# Side-chain changes in a minibinder against Campylobacter concisus phosphoribosylaminoimidazole-succinocarboxamide synthase

Target sequence: MQKRELIYEGKGKKMYATDDPNLLVAEFKDDLTAFDAQKRGNEAGKGALNNKISTQLFKLLESKGIVTDLVETISDTEQVVKKCEIIPLEVVVRNIATGSLSKRLGIKEGTVLPFTLVEFYYKNDDLHDPLVTDEHCIIMGLVKSEKDLQTLRHTAREINSILFKFFAERNLKLVDFKVEFGIDKDGNIILADEISPDSCRFWDATTNEKLDKDRFRQDLGSVKVAYEEVLRRILS

Starting binder: GGLSPEELEAKMKQFNKAFMIFFMRQLKSFMEALKDYMEAKASGELSDEELMEKLKYAIMLFEELIINYGMYLPNKPIAQQ

Computed backbone of the complex, before any changes:
């Protein structure tokens, strides 16, 4: 497998073609962005930490029956992934209120939700990734059917159940996270993108110390030390 | 900031009520999917593959009931058990 031209560069990753048309290379970047790229930074080694963390979590999920795009890790910052058509939705799963949920609805930060909440956001930079309802998704043709929306929601809740337990055993609260899904060449919905402290909120279960990208968002210190601690707990 | 006993009781009642409404909606969705599968099977009009797909969908919704209840249980005990 030979890495070829850059296809796309996003805020956190670069995507390259390969000589196999069914495979891409994802390169994890050290760039930090928040608030729709209005806040920017860079921390050396962050990309490698996210690659390692995401690889471990994707492997865990695969061991529990979740189908993912991950093929292999080929360097500290690079993965080979299956090419798929990304569904243009960010699927956000929430167990404890914080972030935009708290700001949008006035729910007190730290409030445990009575059930796991799944929200969809339309991936569109010009529109700033707005929250969308099921009917919006159908009107806009983002999915083939209501069954697809239920599949996304179910898979996201299944992922949450696995990870929530995994992190609780390691003294971490999984507060919320964002995932993305793609359609593979056979028409199946598969987990794509990544799961890392850039896309999750983790609080230490004893102290409630934030161990994720909120440290960058809120100027709470280096993300590298926090991400290293998350990786340490994942490998323990 | 602590809550009075009355305020805490009210919050726990709302917490449990919200879960029950959500869970009953999920249960209804499962039952509708199961009914759809059973009617499709009785009709004889679908292939084995089409019937299996409908059944897998109903099973997925049932699994989600189990997942959702499992997430609820650890957060319930503040009121009691």
């Amino acid at each position: 497998m030979q890495k070829r031209e850059l296809i796309y560069e996003g805020k956190g990753k670069k995507m390259y073609a390969t000589d196999d048309p069914n495979l891409l290379v994802a390169e994890f970047k050290d760039d930090l962005t928040a608030f729709d790229a209005q806040k920017r930074g860079n921390e050396a080694g962050k990309g490698a930490l996210n690659n390692k963390i995401s690889t471990q979590l994707f492997k865990l999920l695969e061991s529990k029956g979740i189908v993912t795009d991950l093929v292999e890790t080929i360097s500290d910052t690079e993965q080979v992934v299956k090419k798929c058509e990304i569904i243009p939705l960010e699927v956000v799963v929430r167990n404890i209120a914080t972030g935009s949920l708290s700001k949008r609805l006035g729910i007190k930060e730290g409030t445990v939700l009575p059930f796991t909440l799944v929200e969809f956001y339309y991936k569109n930079d010009d529109l700033h990734d707005p929250l969308v309802t099921d009917e919006h998704c159908i009107i806009m043709g983002l999915v083939k059917s209501e069954k697809d929306l239920q599949t996304l929601r179910h898979t996201a809740r299944e992922i949450n159940s696995i990870l929530f337990k995994f992190f609780a055993e390691r003294n971490l609260k999984l507060v919320d996270f964002k995932v993305e899904f793609g359609i593979d060449k056979d028409g199946n919905i598969i987990l794509a993108d990544e799961i890392s402290p850039d896309s999750c909120r983790f609080w230490d279960a004893t102290t409630n110390e934030k161990l994720d990208k909120d440290r960058f968002r809120q100027d709470l210190g280096s993300v590298k030390v926090a991400y290293e601690e998350v990786l340490r707990r994942i490998l323990s | 900031g602590g809550l009075s006993p009355e305020e805490l009781e009210a919050k726990m009642k709302q917490f449990n009520k919200a879960f029950m409404i959500f869970f009953m909606r999920q249960l209804k969705s499962f039952m509708e999917a199961l009914k759809d599968y059973m009617e499709a099977k009785a009709s004889g009009e679908l292939s084995d593959e089409e019937l299996m797909e409908k059944l897998k969908y109903a099973i997925m919704l049932f699994e989600e009931l189990i997942i959702n209840y499992g997430m609820y249980l650890p957060n319930k005990p503040i009121a009691q058990q």

The site on this purine biosynthesis enzyme combined a largely hydrophobic loop, V112 to F115, with a mostly polar helix face running from K147 through H154 and R157 to F164. The 81-residue binder laid its first helix mainly against the loop and its second along the target helix. Below, residues numbered above 81 are the target's, and the rest are the binder's.

None of these binders was made or assayed, so all structures and binding effects are predictions. Each variant was compared with its parent, the best design up to that point.

## 1. F22I and M60H

The F22I/M60H variant was predicted to bind far more weakly than the starting design. In the parent, F22 lay against target F115 and R157, while M60 rested on Q150, T151 and H154. The variant could not be placed reliably. Losing an aromatic ring or a flexible nonpolar chain might each have hurt.

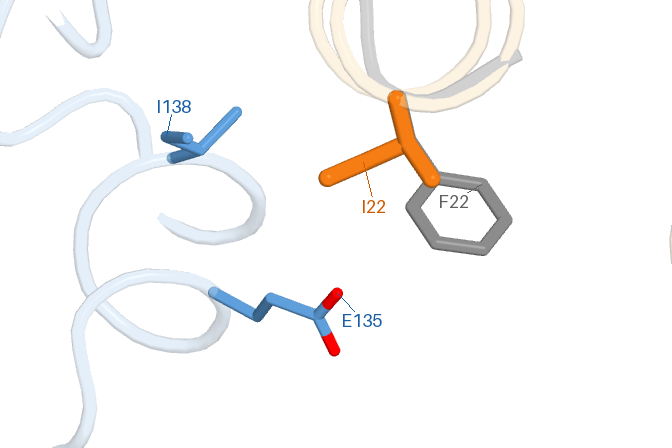
F22I near target E135 and I138, with the old binder overlaid on the new pose, the old side chain gray, the new one orange and target residues blue. Throughout, dashed lines are the polar contacts of just the one model drawn; a bond that most other predictions lack is treated as absent in the text.

## 2. E64D

With E64D in place, modelled binding improved, and this variant became the parent. The shorter acid on helix 2 kept the salt bridge to target R157 and the contact with H154, and added a hydrogen bond to that histidine. The new bond was a plausible source of the gain.

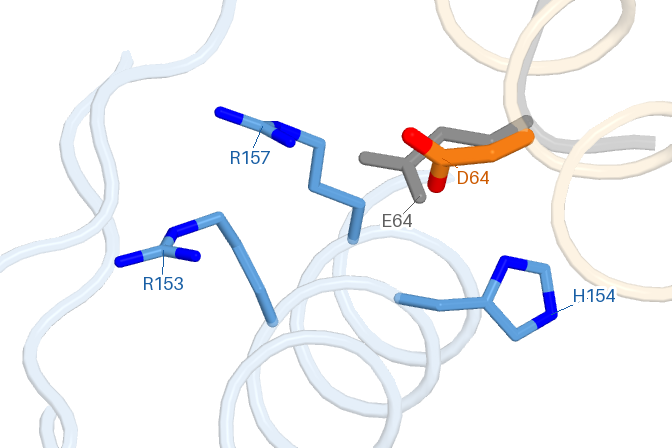
E64D with target R153, H154 and R157.

## 3. M71Q

M71Q yielded a binder expected to grip far less firmly. M71 had sat against target S161 and F164, whereas glutamine only grazed that area. A polar amide was probably a poor partner for the phenyl ring, and new contacts elsewhere, including a salt bridge from binder E53 to K147, did not compensate.

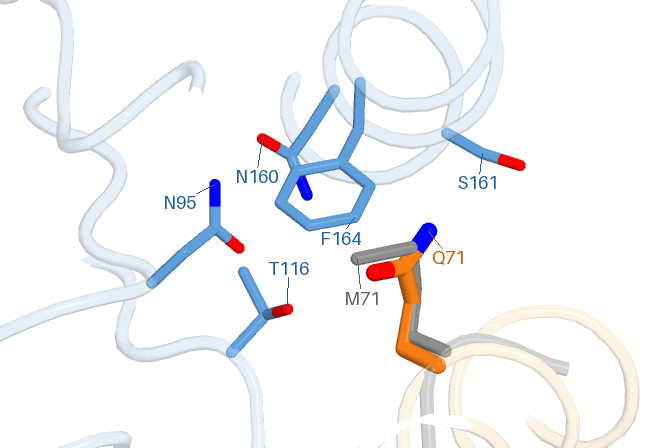
M71Q with target N95, T116, N160, S161 and F164.

## 4. N68M

The N68M variant came out as the weaker binder in the prediction. N68 had only brushed target R157, and methionine found no lasting partner. Binder F19 also lost its contact with P114, although D36 gained a salt bridge to K147. These mixed shifts did not clearly explain the decline.

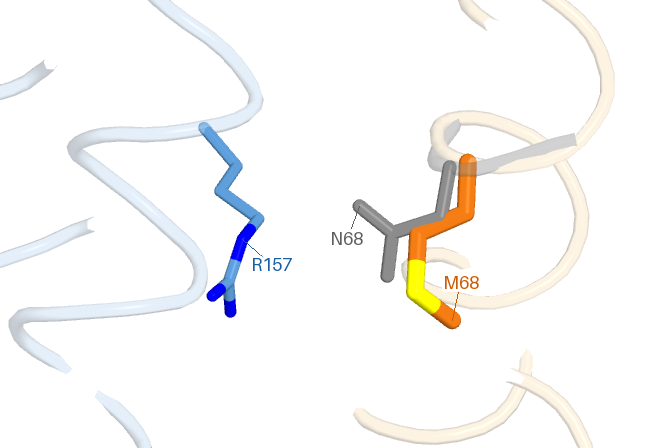
N68M with target R157.

## 5. F22W and K54W

With F22W and K54W, predicted engagement was far worse. Replacing K54 removed a positive charge near target K147, but the variant had no dependable binding arrangement. Tryptophan may have been too bulky for the spot F22 occupied against F115 and R157, though neither change was tried alone.

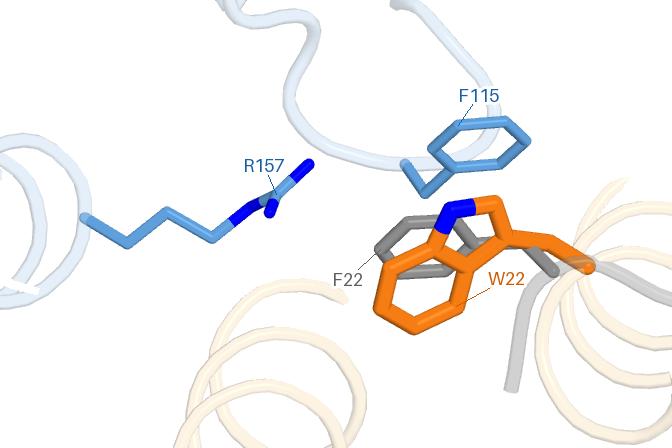
F22W with target F115 and R157.

## 6. F15W and I67N

F15W with I67N gave a far looser computed grip. W15 kept the loop contacts with V112, L113 and P114 and also reached T111. I67 had lain against target R157 and E158, presumably along their aliphatic stems, whereas N67 touched S161 instead. Binder D64 also lost its hydrogen bond to H154. Either change could have been responsible.

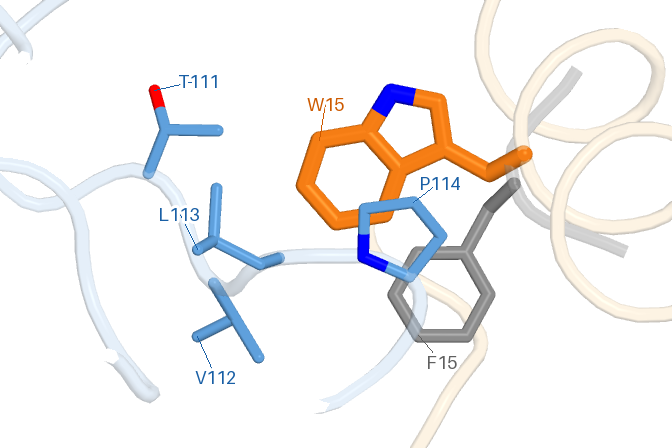
F15W with target T111, V112, L113 and P114.

## 7. F15V and Q26D

The F15V/Q26D variant was predicted to be a far weaker binder, and its position on the target was uncertain. Valine removed the ring that had covered V112 to P114, while aspartate replaced a glutamine that only skimmed R157. The ring looked like the larger loss, but this pair could not establish that.

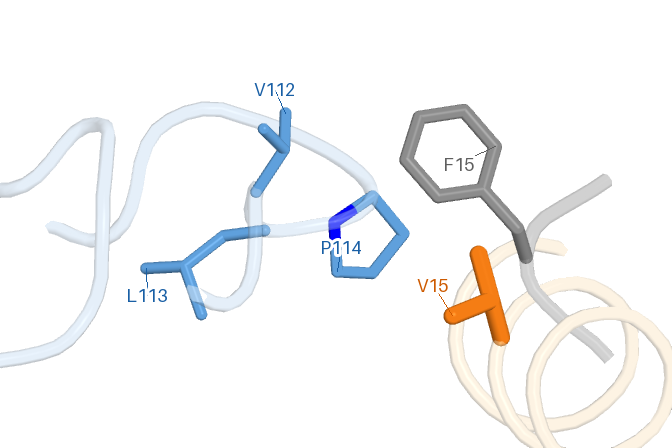
F15V with target V112, L113 and P114.

## 8. D64E and N75L

With D64E and N75L, the modelled binder engaged the target better, and both changes were carried forward. The restored glutamate kept the R157 salt bridge and, unlike in the starting design, hydrogen-bonded to H154. N75 had touched V112, while L75 reached both V112 and F164, and neighboring binder P74 also met F164. Leucine plausibly suited this nonpolar patch, although its contribution was not isolated.

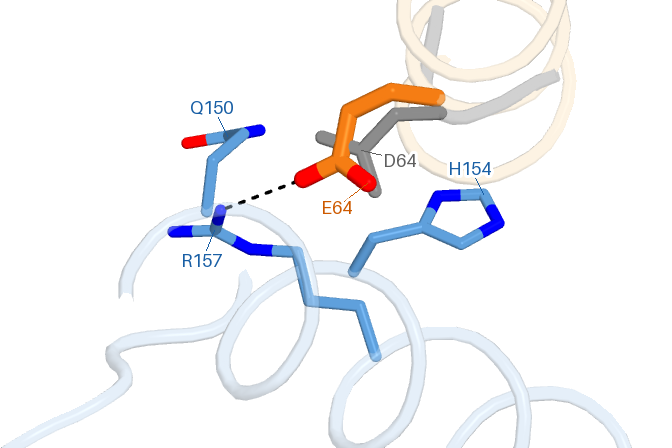
D64E with target Q150, H154 and R157.

## 9. F15V

F15V alone yielded a far weaker predicted grip. Phenylalanine had spanned target V112, L113 and P114, but valine made no persistent contact, and binder I78 lost V112 as well. The short, branched side chain apparently could not reach the loop from helix 1.

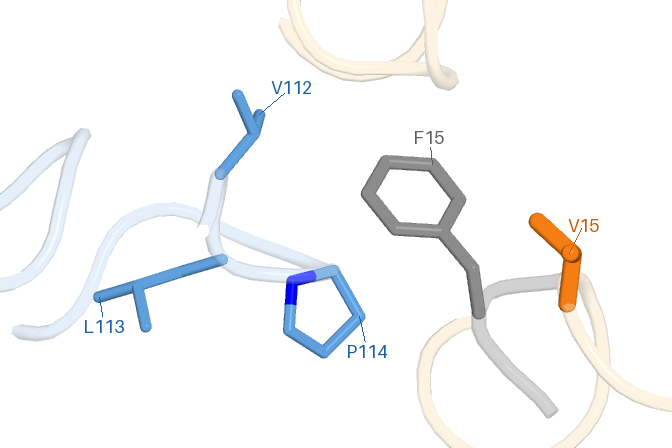
F15V beside target V112, L113 and P114.

## 10. F19S

The F19S variant was computed to bind far more weakly. Serine traded the ring's contact with target P114 for a hydrogen bond to that residue's backbone. Binder Y72 gained loop contacts, but E64 lost H154 and I67 lost R157. A small polar group seemed a poor substitute for nonpolar bulk beside the proline.

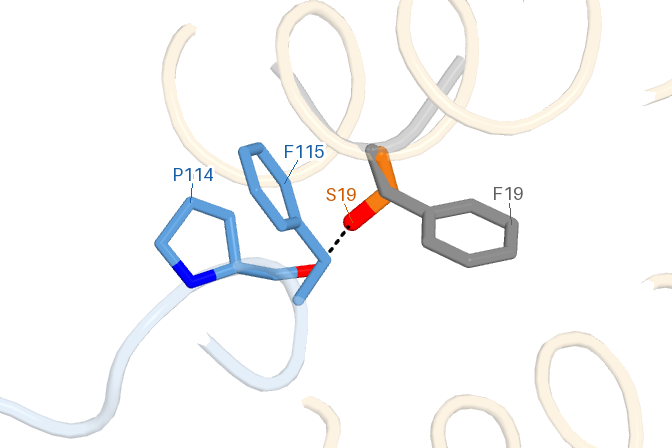
F19S with target P114 and F115.

## 11. E64T

With E64T, predicted engagement was about as good as the parent's, and the parent was retained. Threonine kept the hydrogen bond to target H154 but gave up the R157 salt bridge, while binder I78 picked up K173. As in variant 2, the histidine bond appeared to be the useful feature, and the charge looked dispensable.

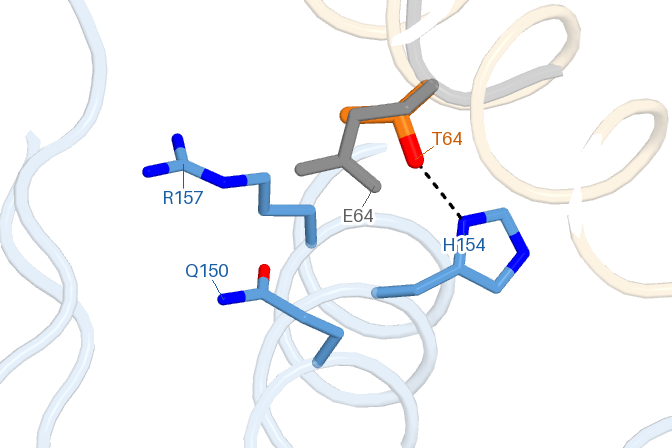
E64T with target Q150, H154 and R157.

## 12. E64D and L75R

E64D with L75R loosened the modelled grip. D64 preserved the contacts of E64. R75 hydrogen-bonded to target N95, T116 and the backbone of L113 and F115, but it no longer touched F164, and neither did binder P74. Since E64D had helped earlier, arginine was the likelier cause, perhaps because its new bonds did not repay the cost of desolvating a charge.

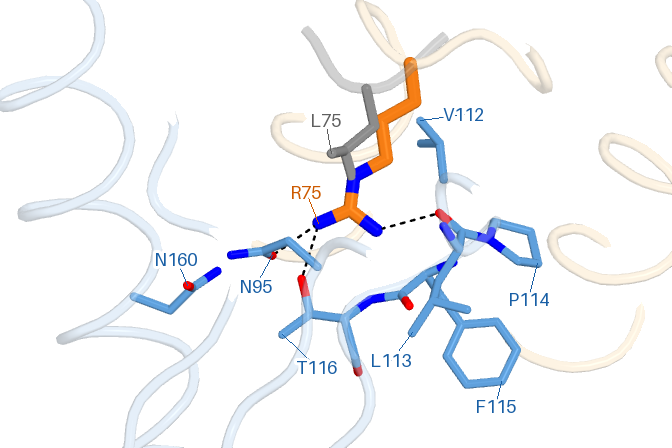
L75R with target N95, V112 through T116, and N160.

## 13. F19Y

The F19Y variant was predicted to be about as strong as the parent and was not kept. Tyrosine made only light contact with target P114 and F115, where phenylalanine had rested on P114. Set beside F19S, this suggested that keeping a large ring mattered more than its exact seating.

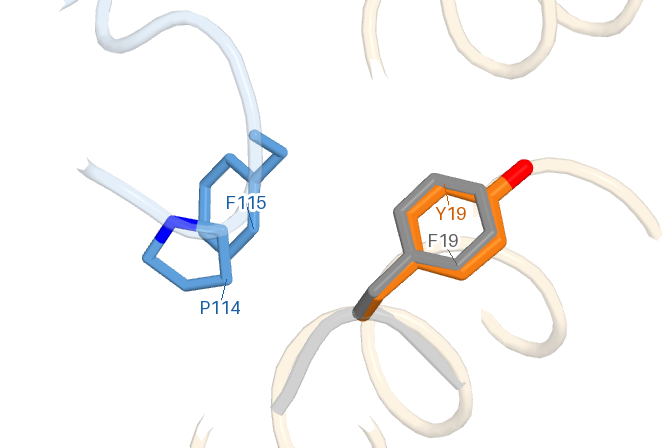
F19Y with target P114 and F115.

## 14. I67D and M71V

With I67D and M71V, computed engagement was far worse. D67 left target R157 and E158 and hydrogen-bonded to S161, while V71 kept F164 but lost S161. An acid near E158 may have been repelled, and valine offers less reach and helix propensity than methionine. The two effects could not be separated.

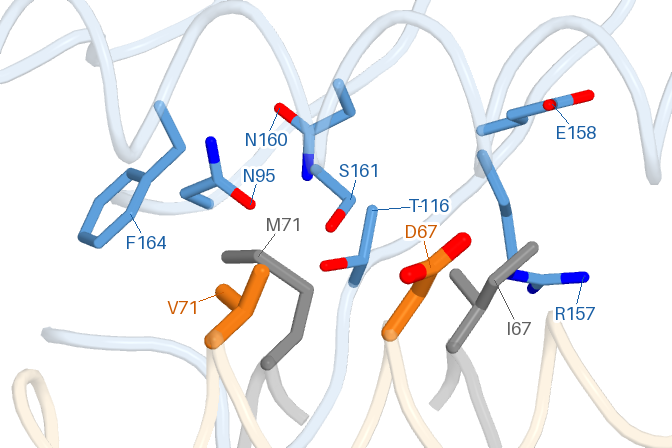
M71V and I67D with target residues including R157, E158, S161 and F164.

## 15. E32D and N68S

E32D with N68S gave a binder expected to hold about as firmly, so the parent stayed. Position 32 had no stable target contact with either acid, and serine gave up only a glancing touch on R157. Both positions seemed peripheral, although variant 4 had shown that 68 did not accept every replacement.

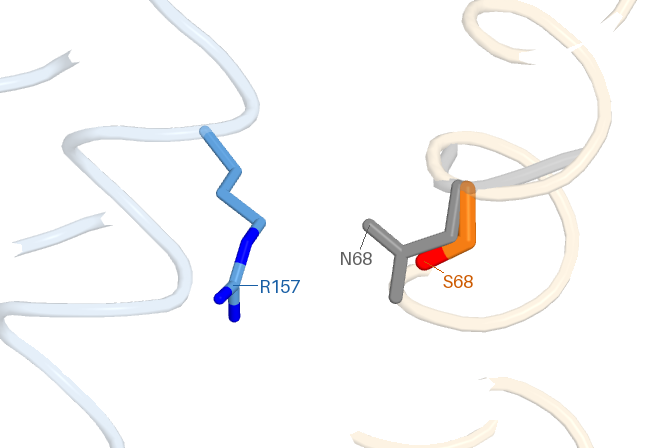
N68S with target R157.

## 16. P74A and I78L

The P74A/I78L variant was predicted to be the stronger binder and became the parent. A74 kept the contact with target F164, L78 added K173 to V112 and F164, and binder L75 now reached F115. Removing proline may have regularized helix 2, and leucine may have fitted the patch better, but neither was tested separately.

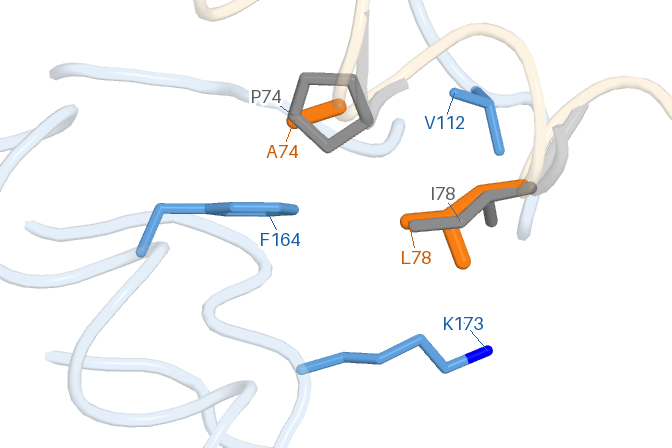
I78L and P74A with target V112, F164 and K173.

## 17. M71V and A79Y

With M71V and A79Y, the target was engaged less well in the model. This time V71 kept S161 and lost F164, while Y79 touched V112 just as alanine had. Binder E64 also lost its hydrogen bond to H154. Valine again seemed too short to cover methionine's footprint, though tyrosine may have shared the blame.

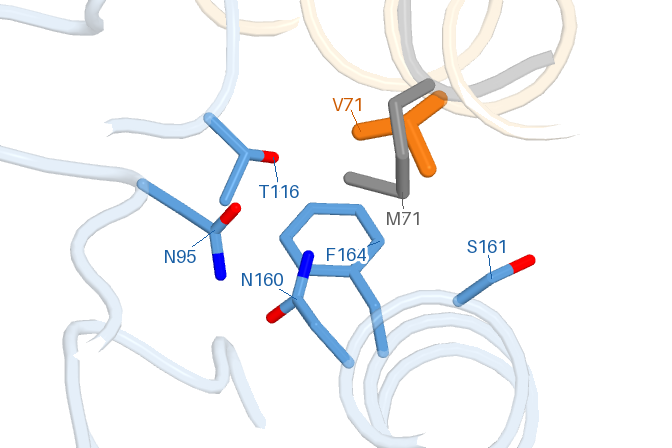
M71V with target N95, T116, N160, S161 and F164.

## The best design and what this target wants

Variant 16 was the best overall, with far better predicted binding than the start and a confidently modelled interface. It carried N75L, P74A and I78L, with position 64 back at glutamate.

Final binder: GGLSPEELEAKMKQFNKAFMIFFMRQLKSFMEALKDYMEAKASGELSDEELMEKLKYAIMLFEELIINYGMYLALKPLAQQ

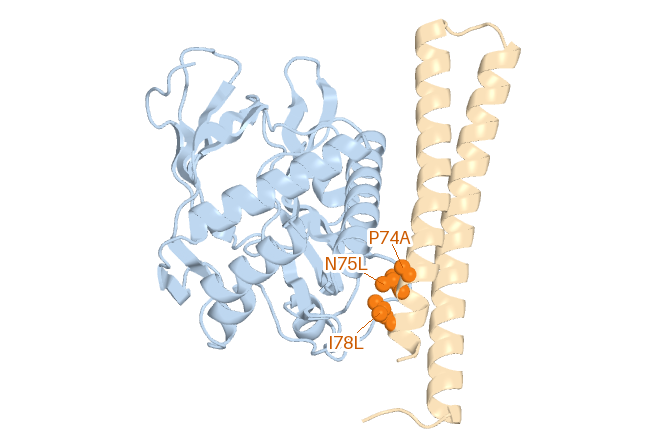
The whole final complex, with the target pale blue, the binder pale orange and side chains that differ from the start as orange spheres.

On binder helix 1, the predictions favored aromatic rings facing the target loop: phenylalanine at 15 and 22, and phenylalanine or tyrosine at 19. Along helix 2 they favored M60 and I67 against the target helix, a hydrogen-bonding partner for H154 at 64, and methionine at 71 spanning S161 and F164. Further along, they preferred nonpolar, helix-friendly A74, L75 and L78 over the V112 and F164 patch. The evidence for 22, 60, 67, 74, 75 and 78 came only from paired changes.

The predictions argued against shrinking 15 or 19 and against making 71 polar, and less directly against polar or charged residues at 67 and 75. Variants that traded nonpolar contact for new hydrogen bonds at 19, 67 or 75 were all predicted to bind worse.